A cysteine, set just after a pair of prolines, is the landmark of this site on major sperm protein isoform alpha from Rhabditida. Our binder is an antibody Fv. Every structure and binding effect here, however plausible, is computed rather than measured.

Target: MAQSVPPGDINTQPSQKIVFNAPYDDKHTYHIKITNAGGRRIGWAIKTTNMRRLSVDPPCGVLDPKEKVLMAVSCDTFNAATEDLNNDRITIEWTNTPDGAAKQFRREWFQGDGMVRRKNLPIEYNL

Starting design: VH: QVQLVQSGAEVKKPGASVKVSCKASGYTFTEYEMHWVRQAPGQRPEWMGWIFPLDGDTKYSQKFQDRVNLTRDTSASTVFMELINLRFEDTAIYYCIRFMEDSPWGQGTLVTVSS VL: EIVLTQSPLSLPVTLGQPASISCRSSQDLSDLNGQSYLNWFQQRPGQSPRRLIYKGSIRASGVPDRFSGSGSGTDFTLRISRVEAEDIGVYYCMQSFTEPFTFGQGTRLEIK

Predicted starting complex, target first:
Amino acid sequence: MAQSVPPGDINTQPSQKIVFNAPYDDKHTYHIKITNAGGRRIGWAIKTTNMRRLSVDPPCGVLDPKEKVLMAVSCDTFNAATEDLNNDRITIEWTNTPDGAAKQFRREWFQGDGMVRRKNLPIEYNL
Amino acid sequence: QVQLVQSGAEVKKPGASVKVSCKASGYTFTEYEMHWVRQAPGQRPEWMGWIFPLDGDTKYSQKFQDRVNLTRDTSASTVFMELINLRFEDTAIYYCIRFMEDSPWGQGTLVTVSS
Amino acid sequence: EIVLTQSPLSLPVTLGQPASISCRSSQDLSDLNGQSYLNWFQQRPGQSPRRLIYKGSIRASGVPDRFSGSGSGTDFTLRISRVEAEDIGVYYCMQSFTEPFTFGQGTRLEIK
């Protein structure tokens, strides 16, 4: 029942993109604050494009209405002169949790027939 | 070199409160959340929550939500962990930690609750 | 909450020999991309802990290559290929997969 209803909105800070700044000879870490702006409990999870360069922590969780999580997004060292700087992104996926479910992330929530919403945050690498 | 230096050991009676400080150096204080973890004798470490010094926002584990308060002083690069209504089971070593970085934990602060 | 179980809890070793520490999780620590969110920390006597390994197998900056992490999903291993005197201390696994973050009990590594 709850999973047949579209999940509500999330807010992110930053809302548009993630920006890393040169030089890339040391690890860079930025944070994304993800807030459940809807009226129902959600499960959320992250996909990344470049798993060797980009990492997130934590990668998933459960948020009640108005609850937030602070997710670290890190960029490992790389050679900006030779590597592809385009098409990197973080995708936030979220869905309603089933009615009565414990507040504990379950990956099967993303594998069923329930609606999953997505928000992309592109990565910009300043040189 | 990143350092997290905590205030000294405390002895408290049940029902009192304690405030532990953690002074950070060697990095941009406001850019990283600070986590708190405790380890009671014979028990695994427990995560208590985090504070994000840039805006002072916090999140606490459900177990500690009613009794813990994290604050910071950005001009002193210091976070504070206050735990109220102390119980005997709150006897533990309390650590501040910057989890997602290659830095050491704080040295730990022993809080002993005894009558 | 995710329970992490370390074994052994005490590990006497001979200098120059290999050592292995196991960490088992009560649930899969893999994200949607298949990355495992298991960390290893080392605390030497009288020092603050430091991170050795993240994402199950990636060495943190400045960590000697005699330390390696392996495993995925629910079963993880920290291996020291050749134990040195400076490796004495307590080792913790910790999951950063989902809040609340949780720890193993610790493994005390001692020289025989």

Heavy-chain residues carry H:, light-chain residues L:, and target residues no prefix. Numbering runs sequentially along each chain. The light chain covers that cysteine, C60, with P58 and P59, while the heavy chain lies across the strands bearing H31, K33, K68 and L70. Each round edits the best design so far, the parent.

What would you expect H:T28N + L:N33L + L:F97L to do to binding, if anything?

Prediction: Probably strengthen it, and all three edits carry forward. In CDR-L1, L:L33 gives up a hydrogen bond to T48 but rests against K47 as well as M51, whose long carbon stretches may suit leucine. Neighbouring L:L32 gains F110. In CDR-L3, the smaller L:L97 keeps C60 and leaves P59 and F105. Position H:28 has no steady contact either way. We cannot credit any edit alone.

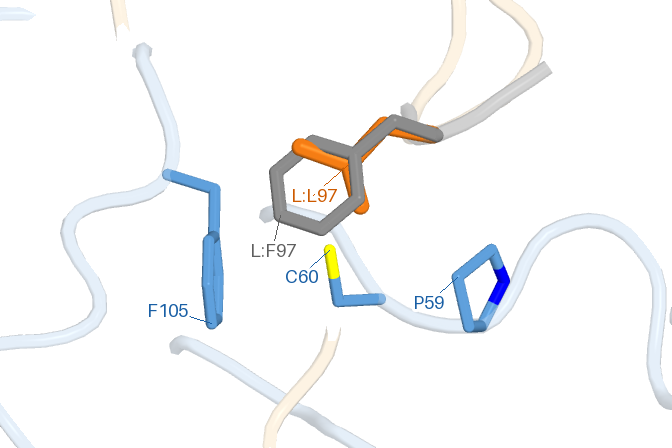
L:F97L beside P59, C60 and F105, with the old side chain gray, the new orange and target residues blue. Each close-up shows one of several predicted models, with close polar atoms joined by dashes; only those that persist from model to model count as bonds in the text.

Is H:W50M + H:M100N predicted to weaken or strengthen the association?

Prediction: It weakens it greatly, and the parent stays. H:W50 in CDR-H2 spreads its ring over K68, V69 and L70, and H:M100 in CDR-H3 leans on D57. The variant has no reliable placement, so its contacts are unknown. Losing the broad ring, the methionine's packing or both could be responsible.

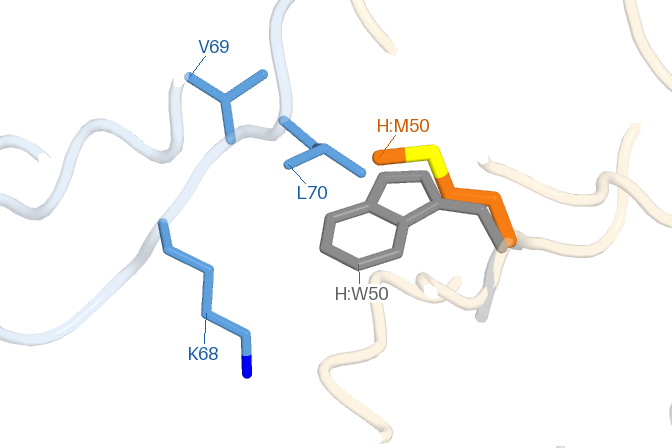
H:W50M, overlaid on the parent's pose, near K68, V69 and L70.

Would one anticipate L:L33D + L:L97F to bind less well than the parent?

Prediction: Yes, weaker binding is anticipated, so neither edit is kept. L:D33 hydrogen-bonds to the T48 backbone and retains M51, but loses the packing against K47. L:F97 recovers P59 and F105. Elsewhere, L:Q35 leaves M51 and H:W50 leaves K68. Perhaps a carboxylate is costly to shield from water beside M51, though the paired edits leave that open.

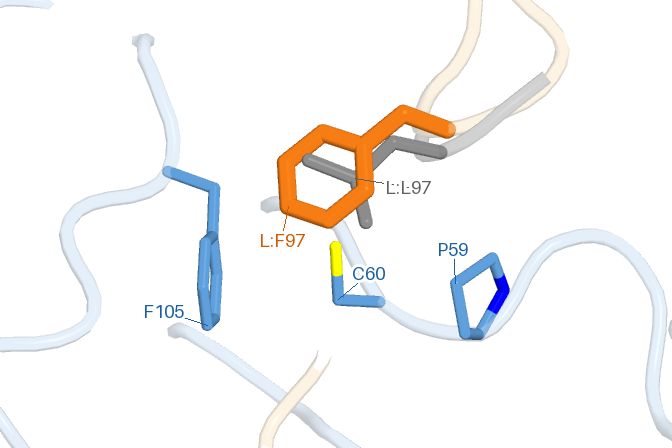
L:L97F with P59, C60 and F105.

What effect would you expect from H:F99R + L:T98S?

Prediction: Probably stronger binding, making this the new parent. In CDR-H3, H:F99 has no steady contact, whereas H:R99 reaches A72, albeit near the like charge of K27. L:S98 stays against C60 without threonine's hydrogen bond to its backbone. H:E101 swaps a hydrogen bond to T29 for a salt bridge with K27, drawing close to acidic D57, while H:M100 loses D57 and H:W50 loses K68. These mixed changes offer no clear explanation.

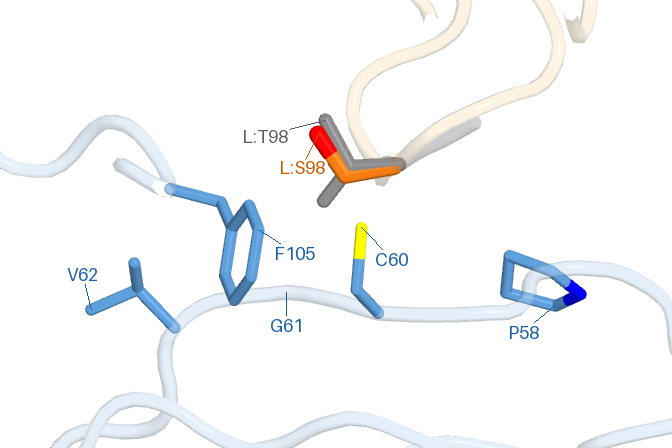
L:T98S among P58, C60, G61, V62 and F105.

Does L:D28F + L:L33V weaken or strengthen the modelled association?

Prediction: It weakens it sharply, and both edits are dropped. In the parent's CDR-L1, L:D28 only grazes R107, while L:L33 lies on K47 and M51. No dependable arrangement emerges for the variant. Valine may be too short for that patch, or phenylalanine may disturb the loop.

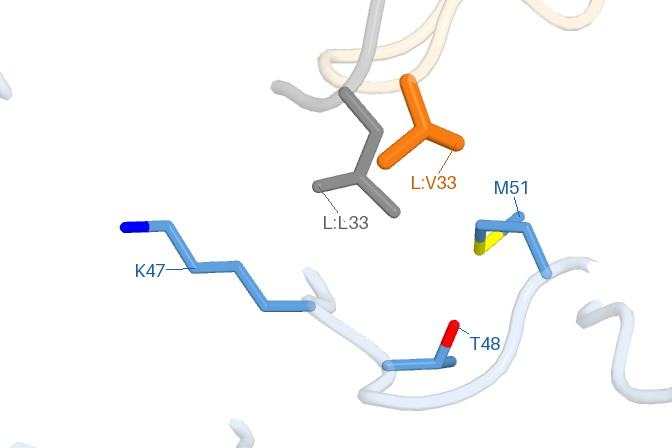
L:L33V next to K47, T48 and M51.

Would one anticipate poorer binding from L:L32F?

Prediction: Yes, far poorer, so leucine stays. L:L32 nestles against A45, K47 and F110. Phenylalanine keeps these partners and adds R107, while L:S30 gains a backbone hydrogen bond to R107 and L:L97 reaches P59. The added contacts do not explain the loss, though the rigid ring may fit this spot badly.

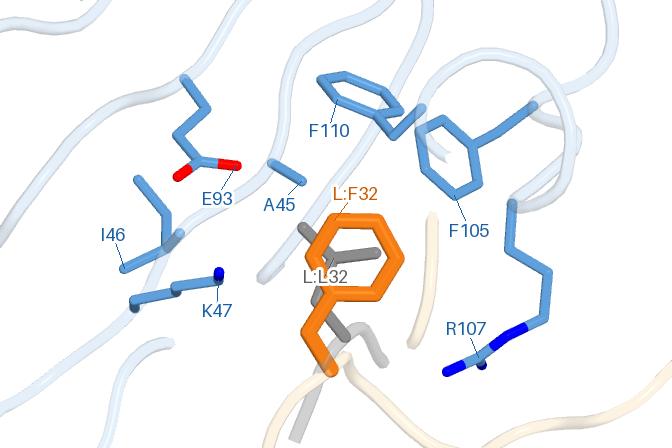
L:L32F amid A45, K47, R107, F110 and their neighbours.

What would you expect H:D57S + H:K59L to do?

Prediction: Probably weaken binding severely, leaving the parent in place. In CDR-H2, H:D57 forms salt bridges with K33 and K68. H:K59 forms one with E67 and hydrogen-bonds to the K68 backbone. The variant's position is too uncertain to read, but neutral side chains cannot make those charge pairs, a plausible cause.

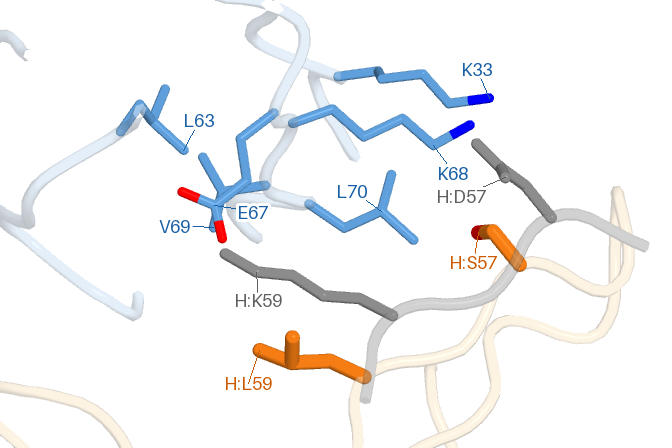
H:D57S + H:K59L facing K33, E67, K68 and nearby residues.

Should H:Y32K weaken or strengthen the computed association?

Prediction: It weakens it, and tyrosine is retained. The H:Y32 ring in CDR-H1 rests on T29, whereas lysine hydrogen-bonds to that residue's backbone. H:E33 and H:W50 gain packing, but H:R99 leaves A72, and H:E101 moves away from both K27 and D57. The polar bond seems a poor substitute for the ring.

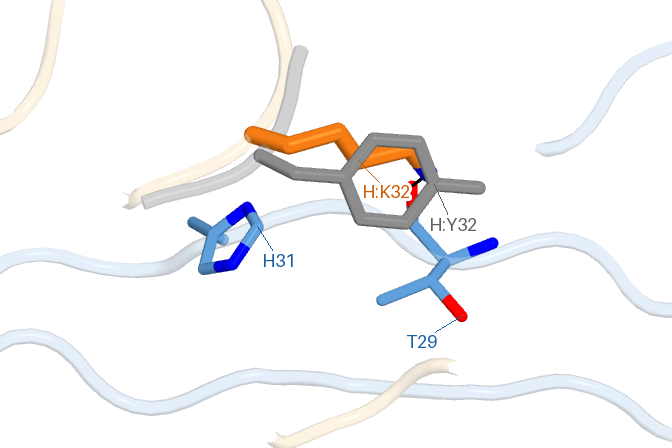
H:Y32K alongside target residues T29 and H31.

Would one anticipate H:E101P to bind less well than the parent?

Prediction: No, one would anticipate better binding, and proline joins the parent. Glutamate pairs with K27 but also sits near D57, which repels it. Proline sheds both interactions and settles on T29. H:M100 regains D57 and H:W50 regains K68 and V69, although H:R99 leaves A72. Relief of repulsion, perhaps with a stiffer CDR-H3, apparently outweighs the salt bridge.

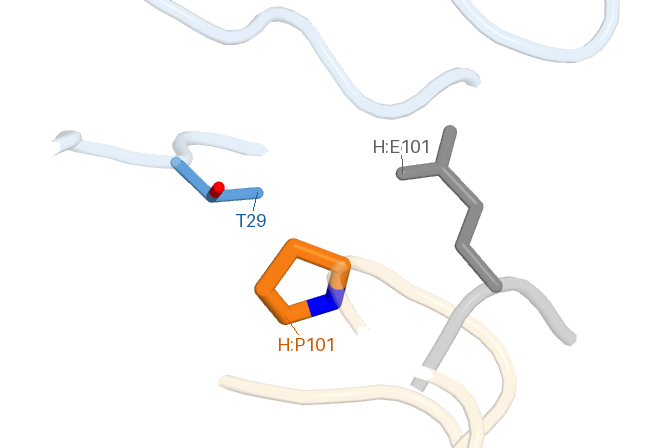
H:E101P by T29, with the earlier binder overlaid on the new pose.

How would you expect H:D57K + L:S98P to affect binding?

Prediction: Probably weaken it drastically, so the parent stands. H:D57 bridges K33 and K68, and L:S98 touches C60. The variant cannot be placed with confidence. Lysine would bring positive charge between two target lysines, and proline could distort CDR-L3, so either may contribute.

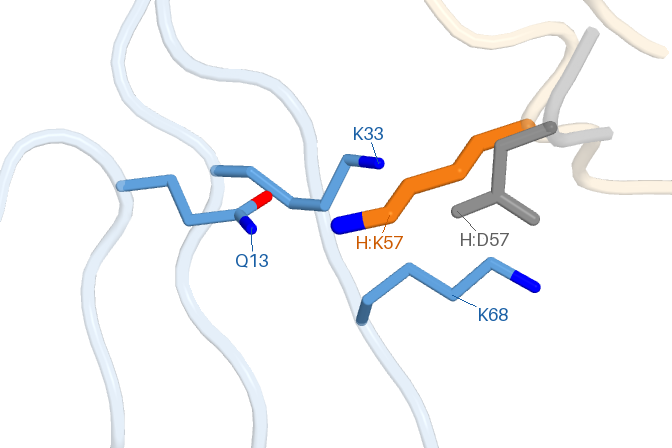
H:D57K, overlaid on the parent's pose, with Q13, K33 and K68.

Is L:L97Q expected to weaken or strengthen the association?

Prediction: It does neither appreciably, and leucine remains. In this parent, L:L97 touches P59 and C60, and its backbone hydrogen-bonds to that of C60. Glutamine preserves both interactions with C60 but loses P59, and L:S98 slips off C60. A bond between backbones needs no particular side chain, which may help explain the tolerance.

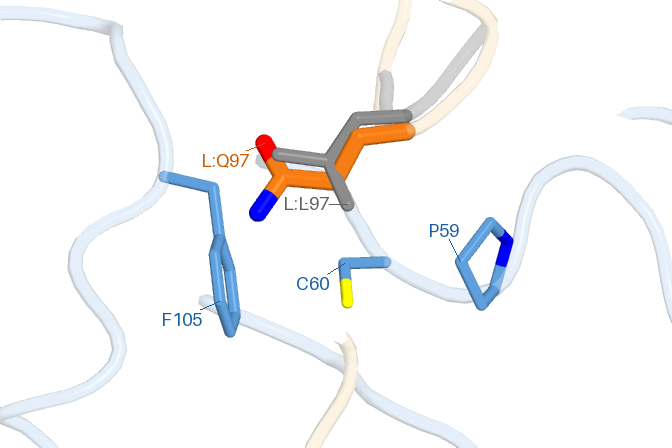
L:L97Q near P59, C60 and F105.

Would one anticipate weaker binding from H:R99A + L:L97F + L:S98T?

Prediction: Yes, much weaker, and none is adopted. H:R99 by now forms a salt bridge with the target's D57, whereas alanine makes no steady contact. L:Y37 and L:S96 lose D57 too. L:F97 reaches F105 without leucine's backbone bond to C60, while L:T98 hydrogen-bonds to the C60 backbone. Leaving D57 with fewer partners is a plausible cause, though not an isolated one.

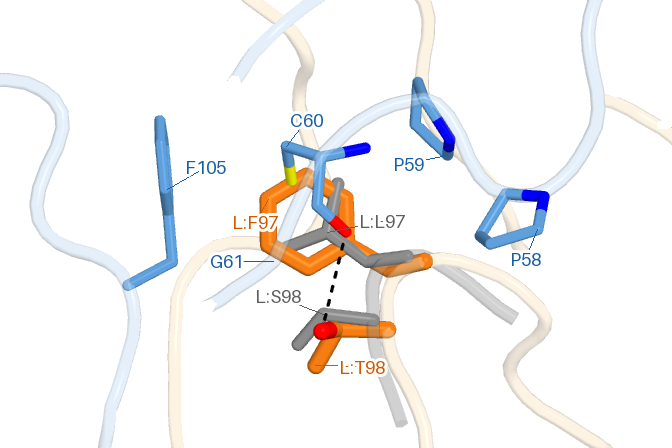
L:L97F + L:S98T around P58, P59, C60, G61 and F105.

What would you expect of H:M100D?

Prediction: Probably a steep fall in binding, so methionine stays. H:M100 lies against the target's D57 and A72, and aspartate abandons both for a salt bridge with K27. H:R99 adds contacts with D57, but L:Y37 and L:S96 lose theirs. As at H:101, an acid seems ill suited near D57, even with K27 as a partner.

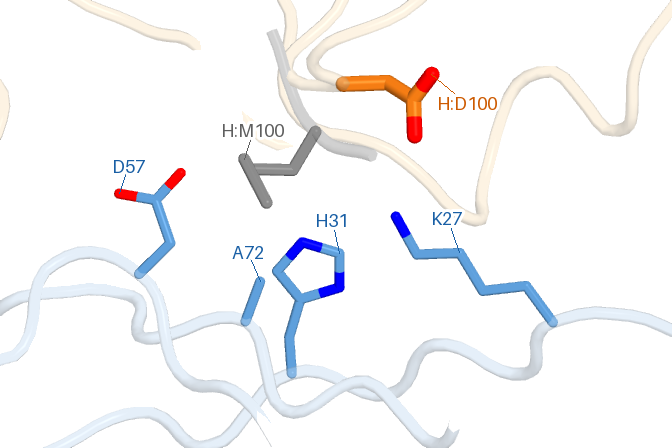
H:M100D among target residues K27, H31, D57 and A72.

Does L:L97F alone weaken or strengthen the predicted association?

Prediction: It does neither to any clear degree, so the parent is kept. Phenylalanine holds P59 and C60 and adds F105, but the backbone bond to C60 goes, as do the contacts of L:Q27 with F105 and L:S98 with C60. This neutral trade suggests that the earlier losses involving L:L97F arose from its companion edits, or from the combinations.

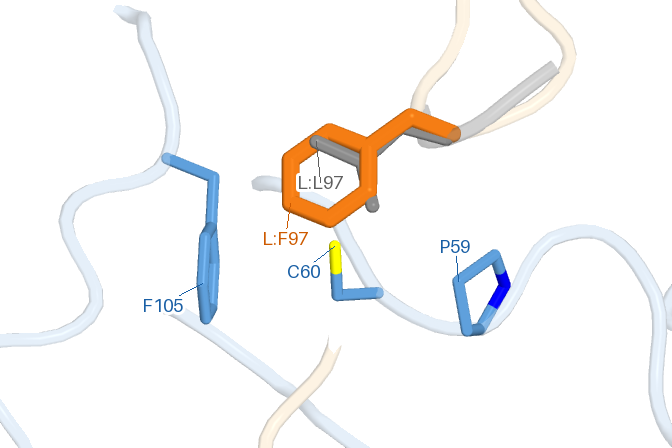
L:L97F against P59, C60 and F105.

The best design overall carries H:T28N + H:F99R + H:E101P + L:N33L + L:F97L + L:T98S. It has a confidently modelled interface and is predicted to bind far better than the start.

Final design: VH: QVQLVQSGAEVKKPGASVKVSCKASGYNFTEYEMHWVRQAPGQRPEWMGWIFPLDGDTKYSQKFQDRVNLTRDTSASTVFMELINLRFEDTAIYYCIRRMPDSPWGQGTLVTVSS VL: EIVLTQSPLSLPVTLGQPASISCRSSQDLSDLLGQSYLNWFQQRPGQSPRRLIYKGSIRASGVPDRFSGSGSGTDFTLRISRVEAEDIGVYYCMQSLSEPFTFGQGTRLEIK

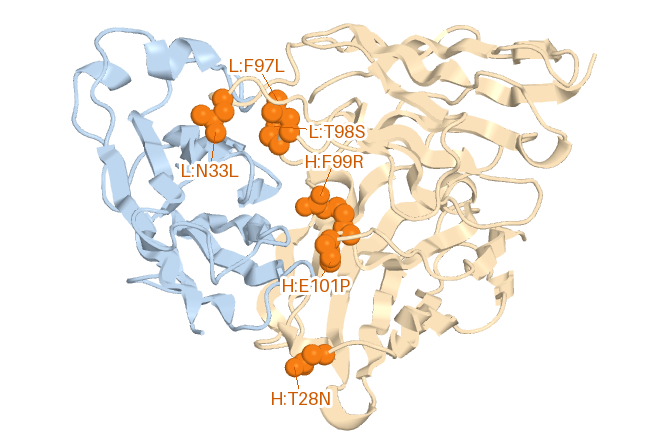
The final complex, target pale blue and binder pale orange, with side chains that differ from the start as orange spheres.

So what does this target want? Around its D57, the predictions favor methionine at H:100, proline at H:101 and, less certainly, arginine at H:99. They favor tyrosine at H:32 against T29, and leucine at L:32 against A45, K47 and F110. On evidence from combined edits only, they also favor leucine at L:33 by M51, tryptophan at H:50 over K68 to L70, and the complementary charges of H:D57 and H:K59. Beside C60, L:97 accepts leucine, glutamine or phenylalanine, and L:S98 is retained without a separate test.

The predictions argue against acids at H:100 and H:101, phenylalanine at L:32, lysine at H:32, and stripping or reversing the CDR-H2 charges. Here, an extra contact or salt bridge is no guarantee of better predicted binding.